# Side-chain swaps in a minibinder against a phage head-tail adaptor

The target was a phage head-tail adaptor from Deinococcus.

Target sequence: MRLSPGMLTSTCQVLAQVKGPPDRLGQSVTTWQPQGQPVPCAAFPASERTLRRAGLLGVKVSKEVYLNGIDLNPARHRLVVDGVTYTVTDVQEWDGYTLAMVVSV

Starting binder sequence: HYGVAELSPDTQRKLRAIIRAALAEGTPEAYGFLKHVMNNLLGIDDDDFDDALREAARVLLGQ

Modelled complex:
Amino acid sequence: MRLSPGMLTSTCQVLAQVKGPPDRLGQSVTTWQPQGQPVPCAAFPASERTLRRAGLLGVKVSKEVYLNGIDLNPARHRLVVDGVTYTVTDVQEWDGYTLAMVVSV
Amino acid sequence: HYGVAELSPDTQRKLRAIIRAALAEGTPEAYGFLKHVMNNLLGIDDDDFDDALREAARVLLGQ
Repeated sequence: MRLSPGMLTSTCQVLAQVKGPPDRLGQSVTTWQPQGQPVPCAAFPASERTLRRAGLLGVKVSKEVYLNGIDLNPARHRLVVDGVTYTVTDVQEWDGYTLAMVVSV
Repeated sequence: HYGVAELSPDTQRKLRAIIRAALAEGTPEAYGFLKHVMNNLLGIDDDDFDDALREAARVLLGQ
């Protein structure tokens, strides 16, 4: 593990998209189910610098979430941090850790 | 200096924990992560990191 538990003092539950079977009209209901156990994280409000950068890219962000190396897909994953569910809007892979940019649902 | 005292109390607590852990580990990887967090939170670039860390440790840890 690259980041120690002392650095990651919050917890994060990853949710994965699960599509149900299609109905009579070919429509499927999407649900979001826990993927694995809660993992340690460090979550901060998005800084003014991050909000400015996100605005230039047309990406909405309210929090920055640091995690140990984890394979996140914005289209298929959501995060629950401190009881709040977030959509993942950007994922950066760094040497030994992941930074997820998120916005509340 | 650097805006550490202007961070919210919750953000200060989280940053304090990261600083404490990075100082205890003392590895380049731990300092690299701390640098990234401080850059995002405070706009601290690489040239200012040593001074900013010293100031943050003084403000947040009493060191």

All structures and changes in binding were predicted by computation, and none was checked by experiment.

## Design 1: T11->F, E25->T, E29->M

The variant carrying T11->F, E25->T and E29->M was predicted to be a far weaker binder than the running best, here the starting sequence. Binder T11 had rested against target F44, binder E25 had hydrogen-bonded to target S4, and binder E29 had lain against target R2. The variant could not be placed reliably on the target, and the loss could not be assigned to any one swap. None was kept.

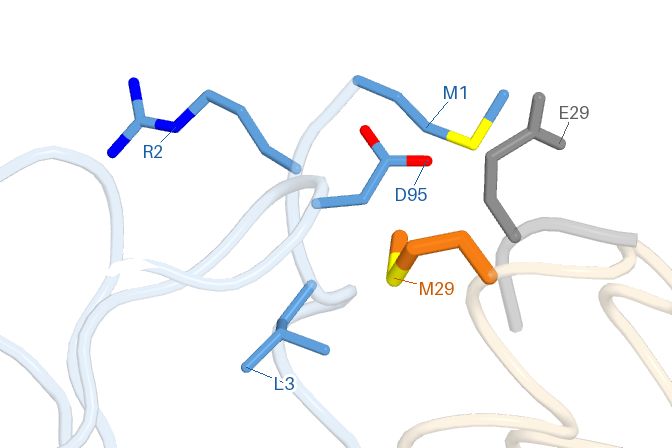
Binder swap E29->M, with the old side chain in gray, the new one in orange and target M1, R2, L3 and D95 in blue. Here and below, any dashes link polar atoms that lie close in one sampled model; a bond that most other predictions lack is treated as absent in the text.

## Design 2: K14->F, F33->W, N40->F

With K14->F, F33->W and N40->F, predicted affinity fell far below that of the running best. Binder K14 had hydrogen-bonded to the backbone of target A43, and binder N40 to target S47, E64 and Y66. Binder F33 had sat among target L3, M7, Y66 and Y97. Lost hydrogen bonds or added aromatic bulk could have been responsible, but no dependable complex emerged, and the design was dropped.

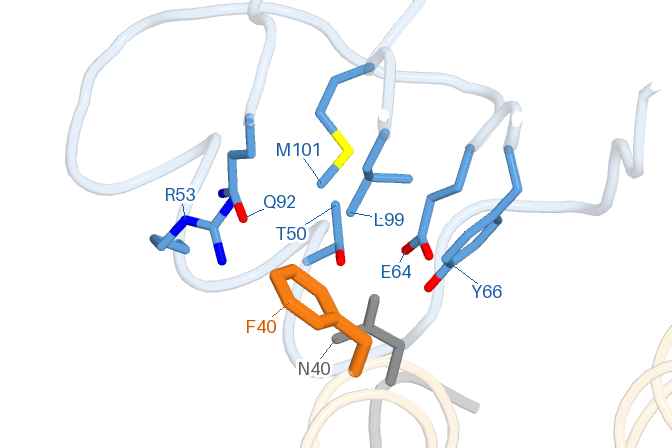
Binder swap N40->F, with target residues including T50, E64, Y66 and L99.

## Design 3: E25->Q

Modelled binding after E25->Q was about on par with that of the running best. Glutamine at this helix 1 position preserved the hydrogen bond to target S4, although binder A21 lost its contact with target G6. Glutamine matches glutamate in length but is neutral, which suggested that the charge was dispensable. The running best kept E25.

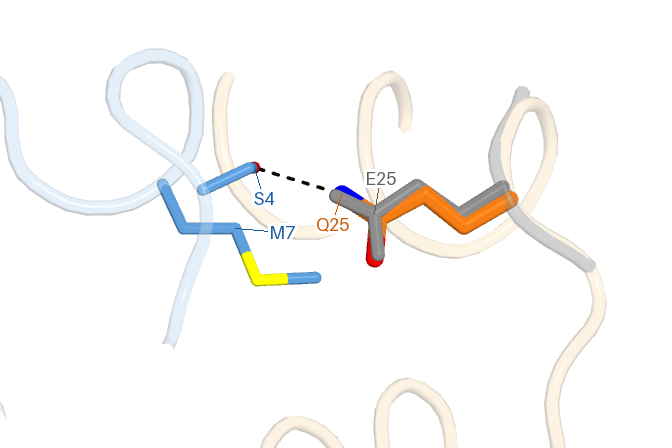
Binder swap E25->Q, with target S4 and M7.

## Design 4: A30->L

Binding after A30->L was predicted to be much weaker. Binder A30, in helix 2, had only grazed target M7, and the leucine variant had no well-defined position on the target. The larger side chain may have crowded the area where binder F33 also met target M7. Alanine was retained.

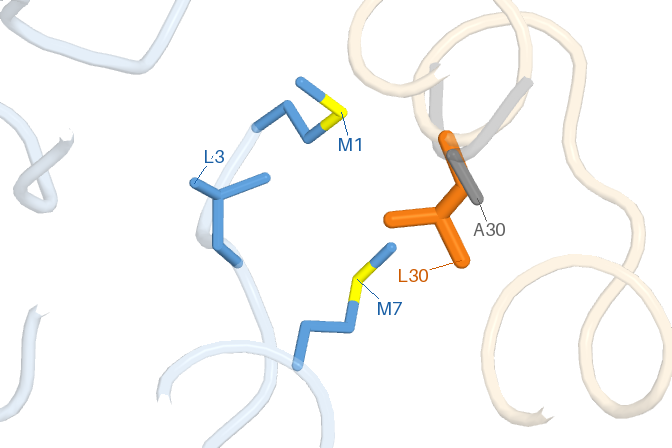
Binder swap A30->L, with target M1, L3 and M7.

## Design 5: A22->I

Computed affinity for the target after A22->I was greatly reduced. Binder A22, in helix 1, had made marginal contact with target M7, and the isoleucine variant gave no trustworthy complex. Isoleucine branches close to the backbone, a shape that may have fitted poorly at this point in the helix. The swap was discarded.

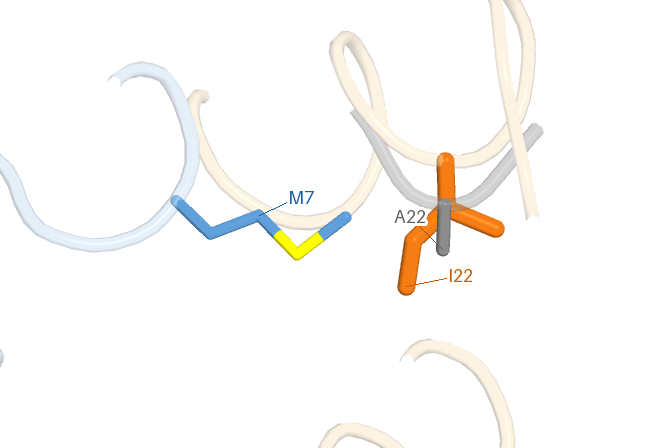
Binder swap A22->I, with target M7.

## Design 6: E25->D

The predicted change in binding for E25->D was a decrease. Binder E25 had hydrogen-bonded to target S4, whereas aspartate made no lasting contact with the target. Aspartate has the same charge but is one methylene shorter, so it probably could not reach the serine. E25 stayed in place.

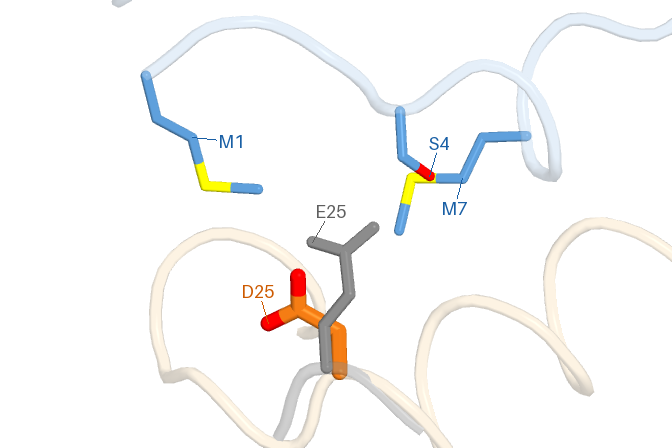
Binder swap E25->D, with target M1, S4 and M7.

## Design 7: H36->M

The H36->M variant was modelled as a weaker binder than the running best. Binder H36, in helix 2, had nestled against target Y66, W94 and Y97 and hydrogen-bonded to Y97. Methionine kept only the W94 contact, and binder N40 also lost its hydrogen bond to target E64. This aromatic cluster appeared to suit a flat, polar ring better than a flexible nonpolar chain, and histidine was retained.

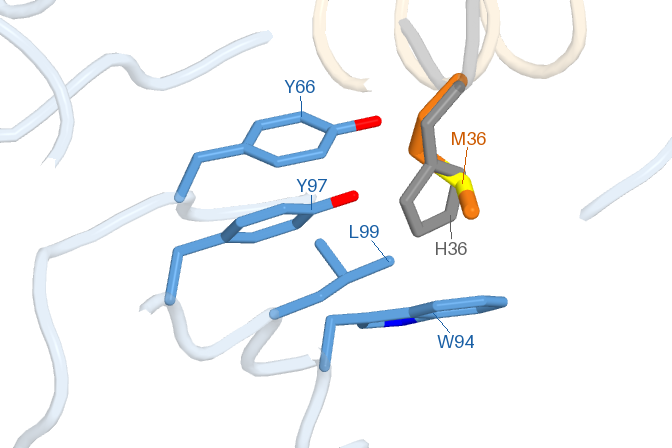
Binder swap H36->M, with target Y66, W94, Y97 and L99.

## Design 8: K14->R, L15->V, F33->V

With K14->R, L15->V and F33->V, computed affinity was sharply diminished relative to the running best. Binder K14 had engaged target A43 and F44, and binder L15 had brushed F44. Valine was probably too small to fill the place of binder F33 among target L3, M7, Y66 and Y97, but that swap was not tested alone. The variant's placement was uncertain, and it was set aside.

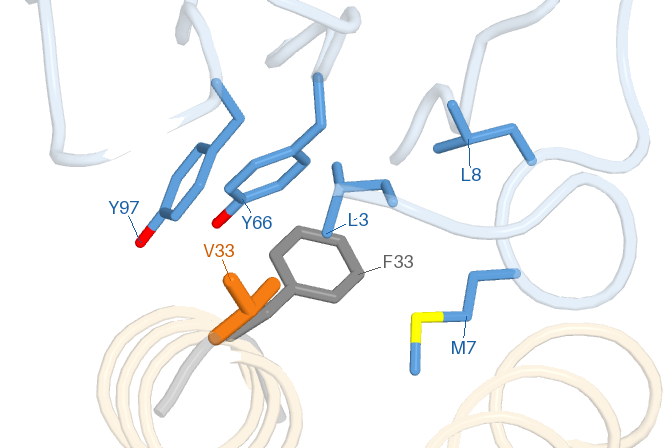
Binder swap F33->V, with the variant overlaid on the earlier design's pose beside target L3, M7, L8, Y66 and Y97.

## Design 9: E25->H

Predicted binding after E25->H was worse than that of the running best. The hydrogen bond from binder E25 to target S4 gave way to a glancing contact. Alongside the glutamine and aspartate results, this suggested that the position needed a long, flexible side chain with a polar tip. Histidine was not adopted.

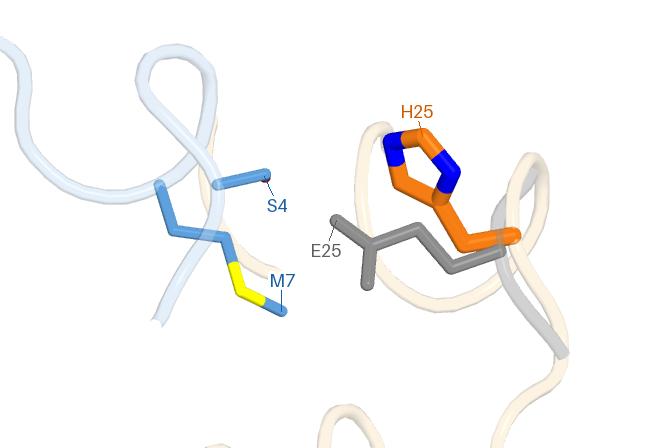
Binder swap E25->H, with target S4 and M7.

## Design 10: I18->V, E25->I, F33->W

Binding after I18->V, E25->I and F33->W was computed to be far weaker. Valine shortened binder I18, which had spanned target M7 and F44, and isoleucine removed the polar group that had bonded to target S4. Tryptophan enlarged the ring facing target L3, M7, Y66 and Y97. Any of these could have contributed, and no reliable complex was available to distinguish them. The running best was unchanged.

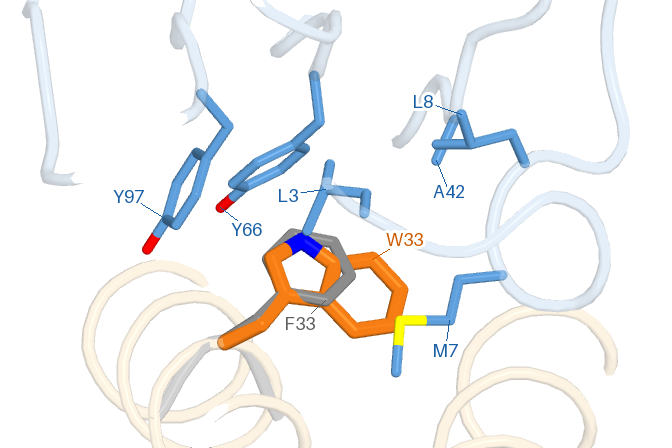
Binder swap F33->W, with target L3, M7, L8, A42, Y66 and Y97.

## Design 11: T11->V, A17->T, A22->F

Predicted affinity after the helix 1 swaps T11->V, A17->T and A22->F was reduced. Binder V11 kept the contact with target F44 and added P45, while binder T17, like alanine, only skimmed target G6 and T9. Binder F22 and A30 both settled against target M7, so a large residue at position 22 could be accommodated. The added contacts did not explain the decline, and the swaps were not kept.

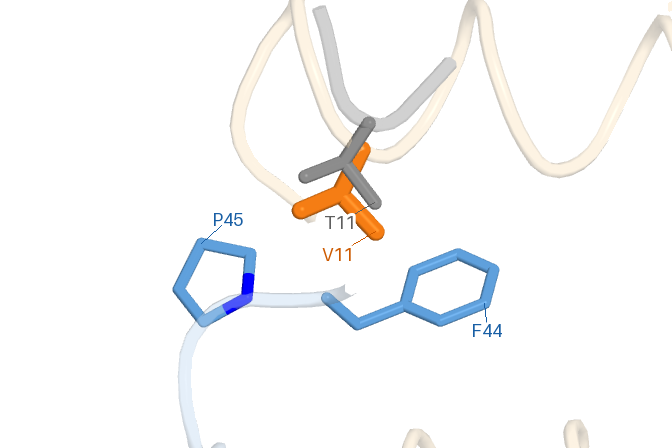
Binder swap T11->V, with target F44 and P45.

## Design 12: L15->E

For L15->E, the computed change in binding was a large decrease. Binder L15, in helix 1, had touched target F44 only lightly, yet the variant could not be positioned with confidence. A charge may have been unfavorable beside that aromatic ring, or leucine may have supported the binder's own fold. Leucine was retained.

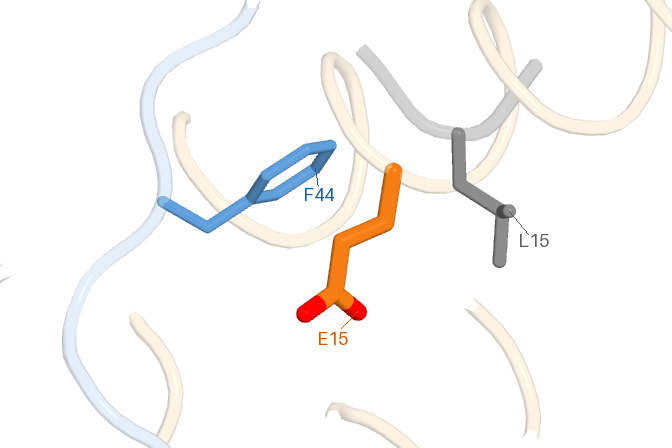
Binder swap L15->E, with target F44.

## Design 13: L41->F

The L41->F variant was predicted to bind more weakly than the running best. Phenylalanine in helix 2 kept leucine's contact with target F44 and also reached S47. Binder K14 gained packing against target A43 and binder N40 a hydrogen bond to target S47, but binder V37 lost contact with target F44. The ring may have disturbed the fit around F44 enough to outweigh the gains. The swap was dropped.

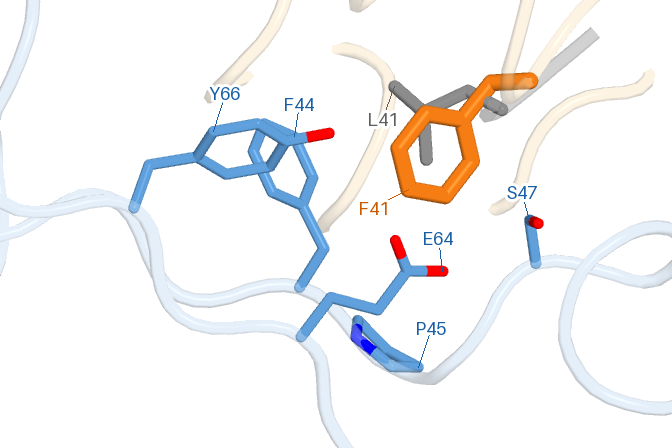
Binder swap L41->F, with target F44, P45, S47, E64 and Y66.

## Design 14: G43->D

With G43->D, predicted affinity improved over the running best. Binder G43, in a loop, had scarcely met target R49. Aspartate formed salt bridges with target R49 and R52, and binder I44 gained a backbone hydrogen bond to R49. Pairing a carboxylate with these positively charged arginines was the likely source of the gain. This design became the running best.

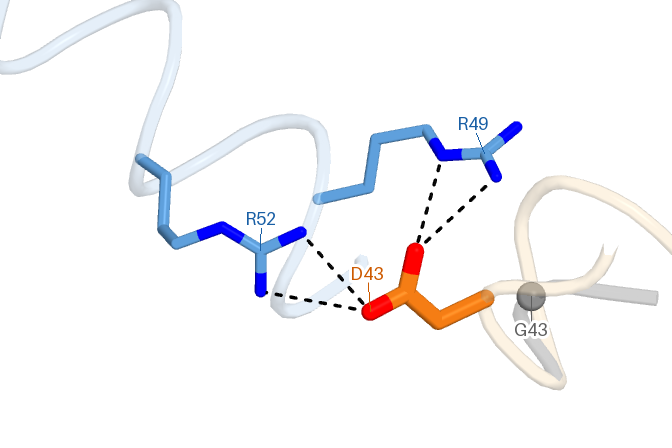
Binder swap G43->D, with target R49 and R52.

## Design 15: N40->D

Modelled binding after N40->D was better than that of the running best. Binder N40, in helix 2, had made a backbone hydrogen bond to target S47 and had also bonded to target E64 and Y66. Aspartate instead hydrogen-bonded to target S47 and T50, while lying near the like charge of target E64. Hydroxyl groups are good partners for a carboxylate, and these bonds may have outweighed the repulsion. D40 was carried forward with D43.

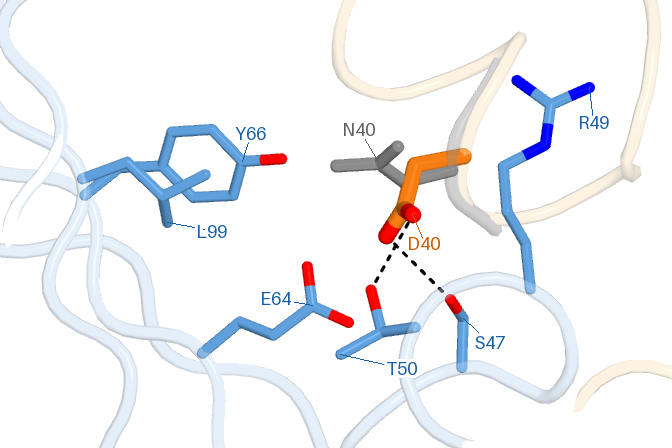
Binder swap N40->D, with target S47, R49, T50, E64, Y66 and L99.

## Design 16: A17->I, F33->M, H36->L

Binding after A17->I, F33->M and H36->L was expected to be much weaker. Binder A17 had made only faint contact with target G6 and T9, whereas binder F33 and H36 had both pressed against target Y66 and Y97. Removing those rings was a plausible cause, but the swaps were not separated and the bound arrangement was unresolved. None was carried forward.

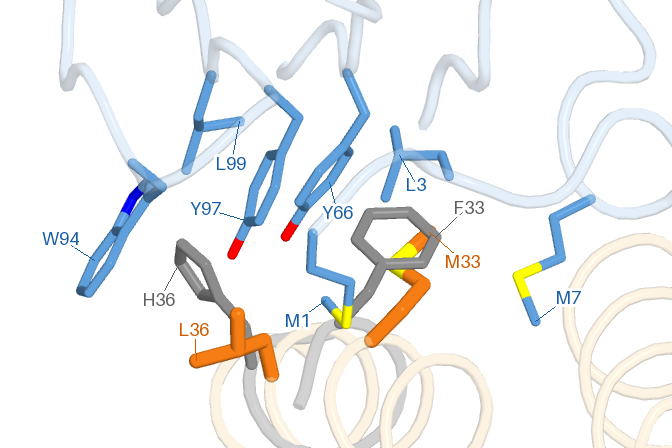
Binder swaps F33->M and H36->L, with target residues including L3, M7, Y66, W94 and Y97.

## Design 17: G3->R, A24->R, E29->G

Computed affinity for the target after G3->R, A24->R and E29->G was improved. Neither binder G3, in a loop, nor binder A24, in helix 1, had contacted the target consistently. The new R3 formed a salt bridge with target E48, while R24 just reached target G6. Binder E29 had leaned on target M1 in the running best, and glycine left only a slight contact with target R2. The salt bridge may have helped, but no swap was isolated, and all three were kept.

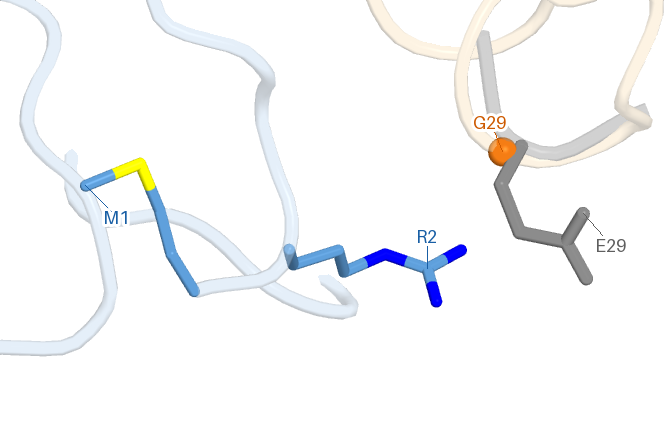
Binder swap E29->G, with target M1 and R2.

## Final design

Design 17 was the best overall, combining G3->R, A24->R, E29->G, N40->D and G43->D. It was predicted to bind far better than the starting binder, and its interface was modelled with confidence.

Final binder sequence: HYRVAELSPDTQRKLRAIIRAALREGTPGAYGFLKHVMNDLLDIDDDDFDDALREAARVLLGQ

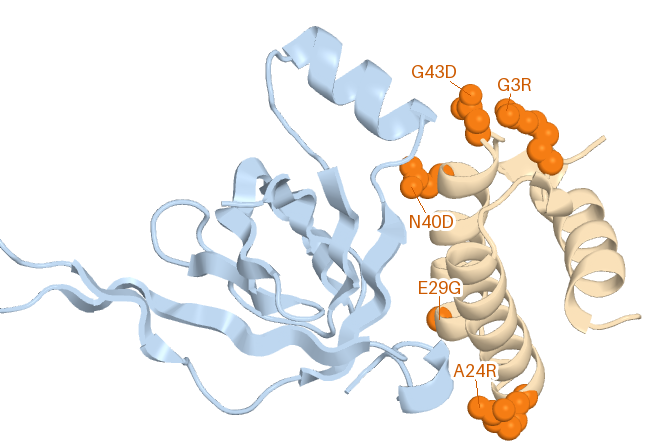
The final complex, with the target in pale blue, the binder in pale orange and side chains that differ from the start as orange spheres.

## What the predictions favored

The predictions favored keeping the largely nonpolar center of the interface. Binder T11, K14, I18, V37 and L41 surrounded target F44, and binder I18, A21 and F33 covered target M7. Facing target Y66 and Y97, the preferred binder residues were histidine at 36 and phenylalanine at 33, although the latter was varied only alongside other swaps. Binder position 25 was best served by glutamate or glutamine, which reached target S4.

The predicted gains came with charged residues around that center: binder D43 opposite target R49 and R52, and binder D40 beside target S47 and T50. Binder R3 opposite target E48 fitted this pattern, but was supported only as part of a combined design.

The predictions argued against aspartate or histidine at binder position 25, methionine at 36 and phenylalanine at 41. They weighed heavily against glutamate at 15, isoleucine at 22 and leucine at 30, even though the original binder residues there hardly contacted the target.